Shaping a nanobody against a Nocardiaceae NUDIX hydrolase

The starting design is a 122-residue nanobody that lies along a strand of its target, a NUDIX hydrolase from Nocardiaceae, and reaches a neighbouring helix. Every structure here, like every gain, loss or tie, is computed rather than measured.

Target sequence: MSPADRANSRRRQPRRRGSAGNAAKTTGAQRGEAERKPRMRTVRETSAGGLVVDGLDGPREKRCAALIGRTDRRGRLLWSLPKGHIEEGETAEQTAIREVQEETGIHGTVVAELGSIDYWFVTEGRRVHKTVHHYLMRCLGGELSDADVEVTKVAWVPLSELDSRLAYADERRLAEVANRLIDRMENGRQ

Starting design: QLQLVESGGGLVQAGGSLRLSCTASGFTYDMGWFRQGPGKEREFVASITRDGSKTYYADSVKGRFTISRDNAKNTLYLQMNSLKSEDTAVYYCATVEVEDPDDGYIVRVSYWGKGTRVTVSS

Backbone model:
Amino acid sequence: MSPADRANSRRRQPRRRGSAGNAAKTTGAQRGEAERKPRMRTVRETSAGGLVVDGLDGPREKRCAALIGRTDRRGRLLWSLPKGHIEEGETAEQTAIREVQEETGIHGTVVAELGSIDYWFVTEGRRVHKTVHHYLMRCLGGELSDADVEVTKVAWVPLSELDSRLAYADERRLAEVANRLIDRMENGRQ
Amino acid sequence: QLQLVESGGGLVQAGGSLRLSCTASGFTYDMGWFRQGPGKEREFVASITRDGSKTYYADSVKGRFTISRDNAKNTLYLQMNSLKSEDTAVYYCATVEVEDPDDGYIVRVSYWGKGTRVTVSS
Repeated sequence: MSPADRANSRRRQPRRRGSAGNAAKTTGAQRGEAERKPRMRTVRETSAGGLVVDGLDGPREKRCAALIGRTDRRGRLLWSLPKGHIEEGETAEQTAIREVQEETGIHGTVVAELGSIDYWFVTEGRRVHKTVHHYLMRCLGGELSDADVEVTKVAWVPLSELDSRLAYADERRLAEVANRLIDRMENGRQ
Repeated sequence: QLQLVESGGGLVQAGGSLRLSCTASGFTYDMGWFRQGPGKEREFVASITRDGSKTYYADSVKGRFTISRDNAKNTLYLQMNSLKSEDTAVYYCATVEVEDPDDGYIVRVSYWGKGTRVTVSS
């Protein structure tokens, strides 16, 4: 086994925090006690989040989504979709609504599924497969707030700019899905 | 629309070798291989950066499997040697992003292939 992997398990704070932010990252796999080393299995974790849109039913040029920004260790601001862990007793949709409000200050309702993002967190002694369910959401109110300790900034971003603003390709893919869904909803009203 | 097509799966005896291929309609991404054994969760196998300069392997395959890519042919490869029955799975090609190492790494998947079946007989 690699000493670097064990020594590195404590540094899993790589651009992400607990229940808030982008792809989940912690201070690494903090193991408080002796574990059986030969049986490593992948632990499944689920989260939910959303792309909340202000002006969803209005003109295309006025539609904006609430994004959260986090500063990485090099001072770069990385924009992403709000999300967090699904708590016991919550549905994925309820989680998306709660986490969007906690991280952005915006109250919204779910309109449609956007899809899921999968990622794997791999360290010595731990493998985590995370799935994040994302929803298209309609803004119902609230004001942007960066009061969440794990969020550096929040902003309304025009839908036309999501592809250039979002830091991660998987989230940019979901933004494309959202644009197609919104176009279908618009055509269906005509 | 990105398309990923795996090939090269099949039946092979334990201790044998097999090479998987994945062609992509666009090849400007970091790439990876994943697998899902019967009744198991899908798991990371290996990944390679878009320029081929860095590779990552799950511990269970390190030293036995080699990921590589040929950007001129838009093709990703997985050379699997010293195969074990535990390697029996459907193998998936994927586009990925790999984030900063500190005490580990994070592999995010953007697009999945359809998968190719590998069966390792004892």

Numbering runs sequentially along each chain, without an antibody scheme. Binder Tyr105, Val107 and Val109 form backbone hydrogen bonds with target Val122, Trp120 and Asp118, respectively. Binder Phe34, Phe44, Val109 and Trp112 surround target Trp120, while binder Arg108 forms salt bridges with target Asp170 and Glu171. Each variant is made from, and compared with, the best design so far, the current lead.

Following V107Y, how does the binder compare with the starting design?

Prediction: It binds worse. Binder Val107 pairs its backbone with target Trp120, but with tyrosine the binder has no reliable placement. The larger ring may be hard to accommodate there.

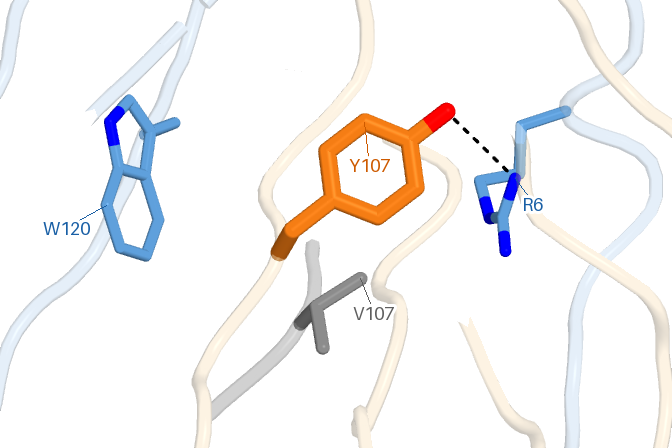
V107Y near target Arg6 and Trp120, with the old side chain gray, the new one orange and target residues blue. Here and below, any dashes link polar atoms that lie close in one sampled model; only those that persist from model to model count as bonds in the text.

What do E99V, D103R, Y105I and I106R together do to affinity?

Prediction: They lower it. In the lead, binder Glu99 rests against target Tyr168, binder Tyr105 against target Val122, and binder Ile106 against target Tyr119 and Phe121; binder Asp103 is peripheral. The variant's position is uncertain, and no single swap can be blamed.

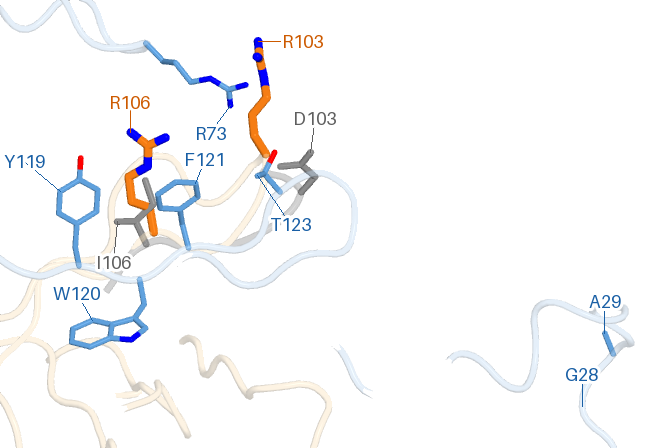
D103R and I106R, with target Arg73, Tyr119, Phe121 and Thr123.

Does S110I reduce how well the binder holds on?

Prediction: No, the hold becomes far firmer. Binder Ser110 touches target Asp170 and hydrogen-bonds to its backbone. Isoleucine instead lies against target Ala169, keeping the backbone bond to target Arg173. A nonpolar side chain seems to suit this end of the helix, even though the binder shifts and gives up contacts elsewhere, including a salt bridge to target Arg127. S110I is carried forward.

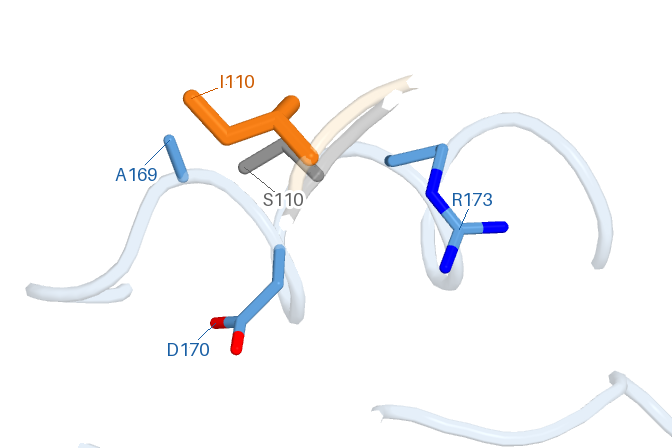
S110I beside target Ala169, Asp170 and Arg173.

If you try G104E, what outcome do you anticipate?

Prediction: A decline in binding. Binder Gly104 only grazes the target, whereas glutamate meets target Phe121 and forms a salt bridge with target Arg126 as the binder shifts. These added contacts do not explain the decline; perhaps the loop needs glycine's flexibility.

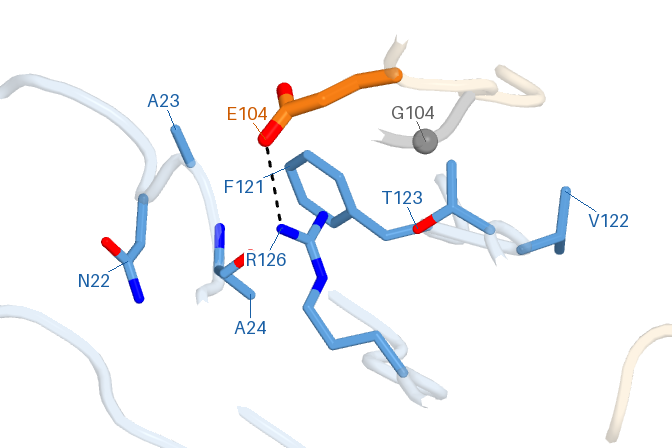
G104E with target Phe121, Val122, Thr123 and Arg126.

After Y111R, how does the binder compare with the current lead?

Prediction: It binds worse. Both side chains lean on target Arg173, and arginine adds a salt bridge to target Glu176. Placing two positive charges together, or the accompanying shift in pose, may cost more than that bridge returns.

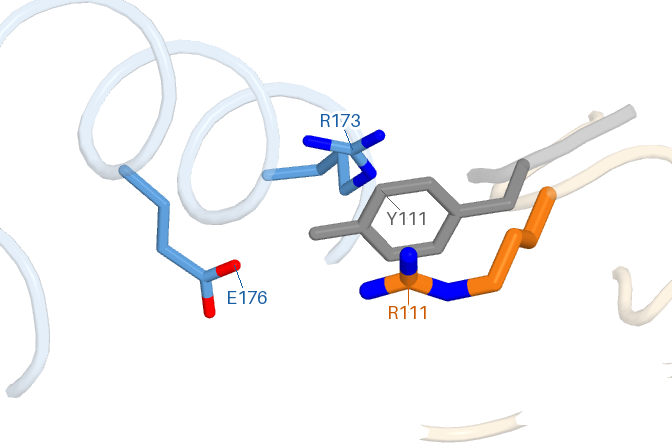
Y111R beside target Arg173 and Glu176.

What happens to affinity with P101S, D103K, R108Q and V109T?

Prediction: It falls sharply. Binder Pro101 and Asp103 sit at the fringe, but binder Arg108 pairs with target Asp170, and binder Val109 covers target Trp120. No dependable pose emerges. Losing that charge and nonpolar cover is a plausible cause, though the four swaps cannot be separated.

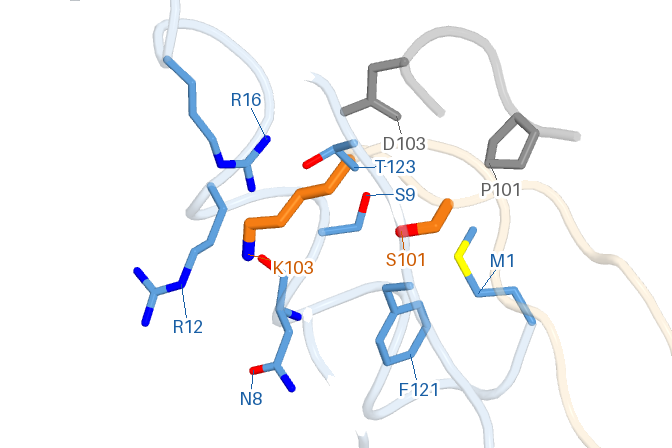
D103K and P101S, with the variant laid onto the earlier pose, near target Arg16, Phe121 and Thr123.

Does Y105I alone loosen the binder's hold?

Prediction: Yes, the hold is reduced. The backbone bond to target Val122 survives, but tyrosine's packing against that residue is lost and the binder moves. A broad ring probably covers this valine better than a branched chain does.

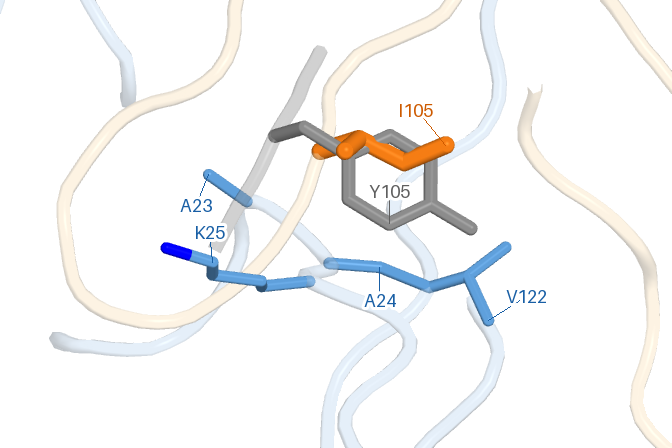
Y105I with target Ala23, Ala24, Lys25 and Val122.

What would you expect from V109K?

Prediction: A steep decline in binding. Binder Val109 bonds to the backbone of target Asp118 and sits against target Trp120. With lysine, no convincing placement is found, possibly because a long, charged side chain fits poorly in the nonpolar cluster around that tryptophan.

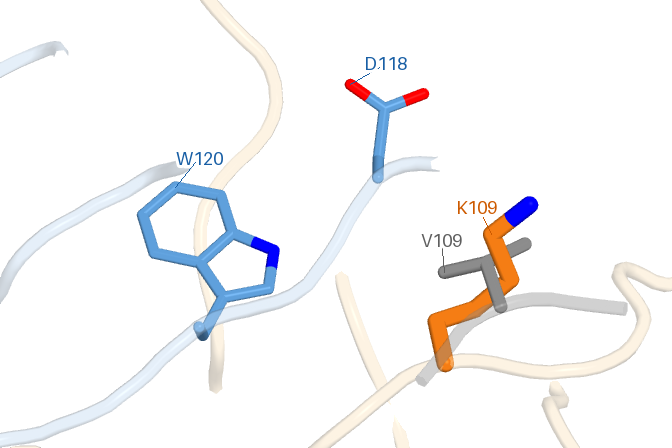
V109K beside target Asp118 and Trp120.

Following P101E, Y105F, V109P and Y111N, how does the binder compare with the current lead?

Prediction: It binds better. Where binder Pro101 hardly reaches the target, glutamate forms a salt bridge with target Arg6 and touches target Phe121. Binder Phe105 keeps both of tyrosine's contacts with target Val122. Binder Pro109, lacking a backbone NH, loses the bond to target Asp118 but stays against target Trp120. Binder Asn111 replaces packing against target Arg173 with a hydrogen bond. The pose shifts, restoring the salt bridge to target Arg127. The credit belongs to the group, and all four swaps are carried forward.

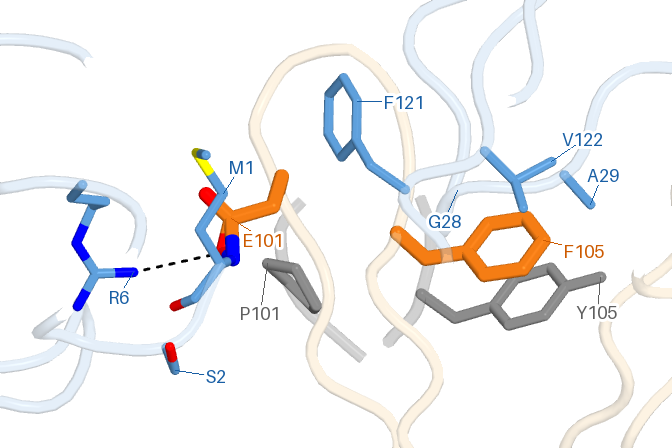
Y105F and P101E with target Met1, Arg6, Phe121 and Val122.

What do Y56V, D100Q, R108L and P109I do to affinity?

Prediction: They lower it greatly. Binder Leu108 still touches target Tyr119 and Tyr168 but cannot form arginine's salt bridge with target Asp170. Binder residue 109 leaves target Trp120 for a backbone bond with target Ala169. Binder Val56 gains contact with target Val122, while binder Gln100 makes no lasting contact. The shifted binder also loses salt bridges to target Arg44 and Arg127, suggesting broad disruption that cannot be assigned to one swap.

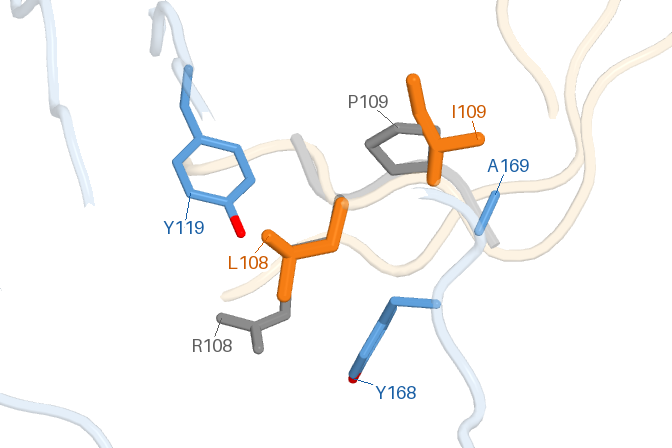
R108L and P109I, with the old binder laid onto the new pose, near target Tyr119, Tyr168 and Ala169.

Does R108K weaken the hold on the target?

Prediction: Yes, by a lot. Lysine retains contact with target Tyr119 but loses target Tyr168 and the salt bridge to target Asp170. Hydrogen bonds to target Arg173 also disappear as the binder moves. Positive charge alone appears insufficient: arginine's flat, branched tip probably serves the rings and the acid together.

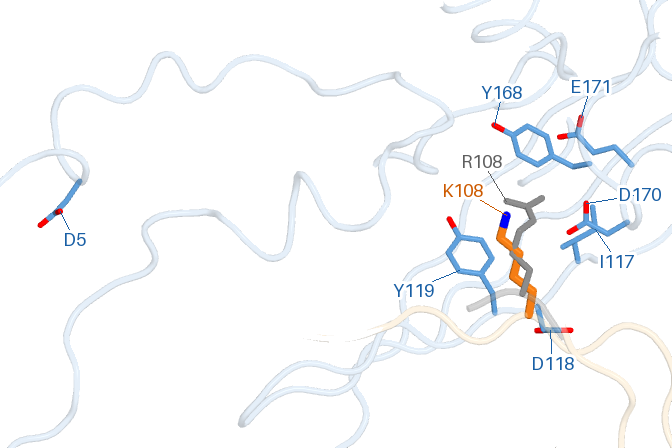
R108K among target Tyr119, Tyr168, Asp170 and Glu171.

If you try I110H, what do you anticipate?

Prediction: Weaker binding. Histidine, like isoleucine, rests against target Ala169 and Asp170, but binder residues 110 and 111 both lose their hydrogen bonds to target Arg173. The more polar ring may seat this segment less well.

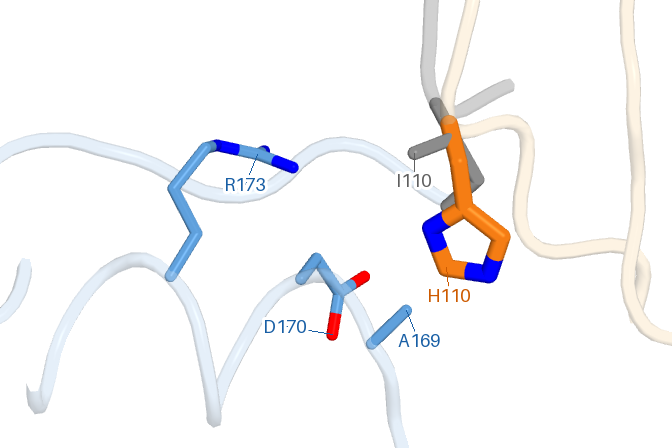
I110H beside target Ala169, Asp170 and Arg173.

With D102I, how does the binder compare with the current lead?

Prediction: It binds comparably. Aspartate and isoleucine each just brush target Arg73, so there seems little to gain or lose. The lead keeps its aspartate.

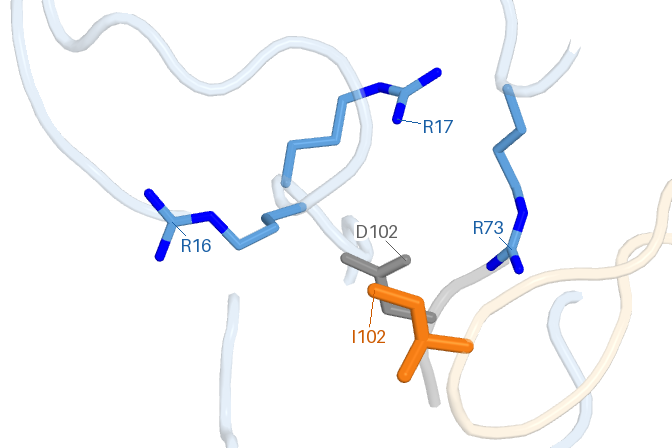
D102I with target Arg16, Arg17 and Arg73.

What does E99F do to affinity?

Prediction: It raises it. Binder Glu99 only skims target Met1 and Tyr168, whereas phenylalanine settles against that tyrosine, and binder Glu97 gains packing with target Ala169 as the pose adjusts. Contact between the two aromatic rings plausibly supplies the gain. E99F is carried forward.

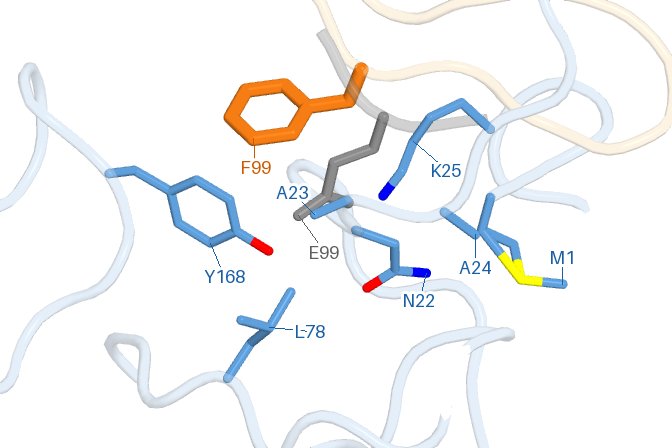
E99F with target Met1, Leu78 and Tyr168.

Do K54Y, D100Y, G104V and R108S reduce the binder's hold?

Prediction: Yes, severely. In the lead, binder Lys54 and Asp100 make no stable target contact and binder Gly104 makes little, but binder Arg108 engages target Tyr119, Tyr168, Asp170 and Glu171. The variant cannot be placed with confidence. Losing arginine is a likely contributor, given R108K, though the other swaps may matter too.

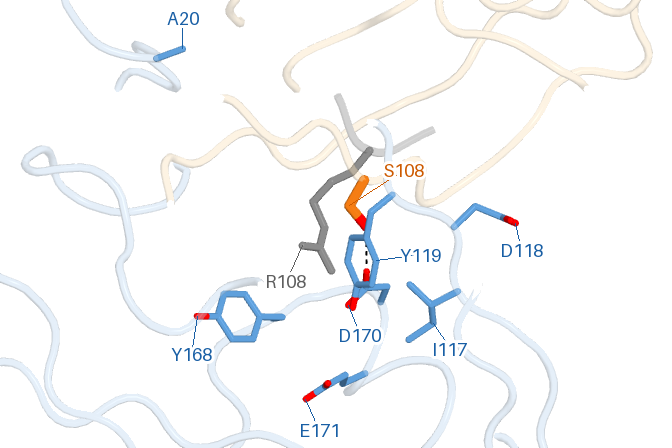
R108S among target Tyr119, Tyr168, Asp170 and Glu171.

The best design overall carries E99F, P101E, Y105F, V109P, S110I and Y111N. Its interface is modelled with confidence, and it is predicted to bind far better than the start.

Final design: QLQLVESGGGLVQAGGSLRLSCTASGFTYDMGWFRQGPGKEREFVASITRDGSKTYYADSVKGRFTISRDNAKNTLYLQMNSLKSEDTAVYYCATVEVFDEDDGFIVRPINWGKGTRVTVSS

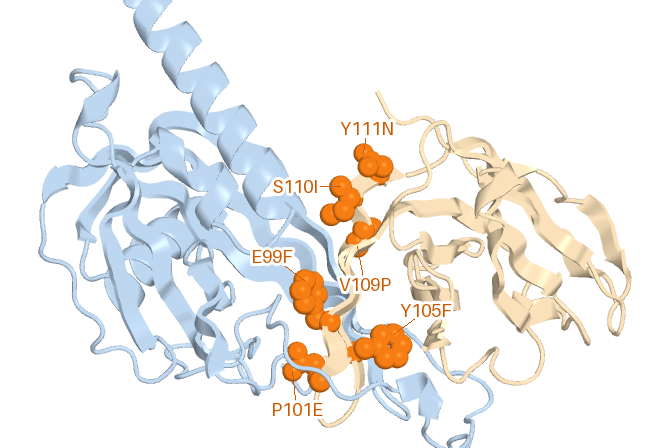
The whole final complex, with the target pale blue, the binder pale orange and side chains that differ from the start as orange spheres.

The predictions favor a binder that grips both strand and helix. On the strand, binder residues 105 and 107 pair their backbones with target Val122 and Trp120, while binder Phe34, Phe44, Pro109 and Trp112 enclose that tryptophan. Here the binder does best with an aromatic ring at 105, valine at 107 and a compact nonpolar residue at 109. Toward the helix, the favored binder residues are arginine at 108 for the target's tyrosines and acids, isoleucine at 110 against target Ala169, and phenylalanine at 99 against target Tyr168. Binder Glu101, Phe105, Pro109 and Asn111 are supported only as a group.

The predictions argue against replacing binder Arg108, even with lysine, and against giving the binder lysine at 109, tyrosine at 107, isoleucine at 105 or histidine at 110. They also disfavor glutamate at binder position 104 and arginine at 111, even though each adds a salt bridge.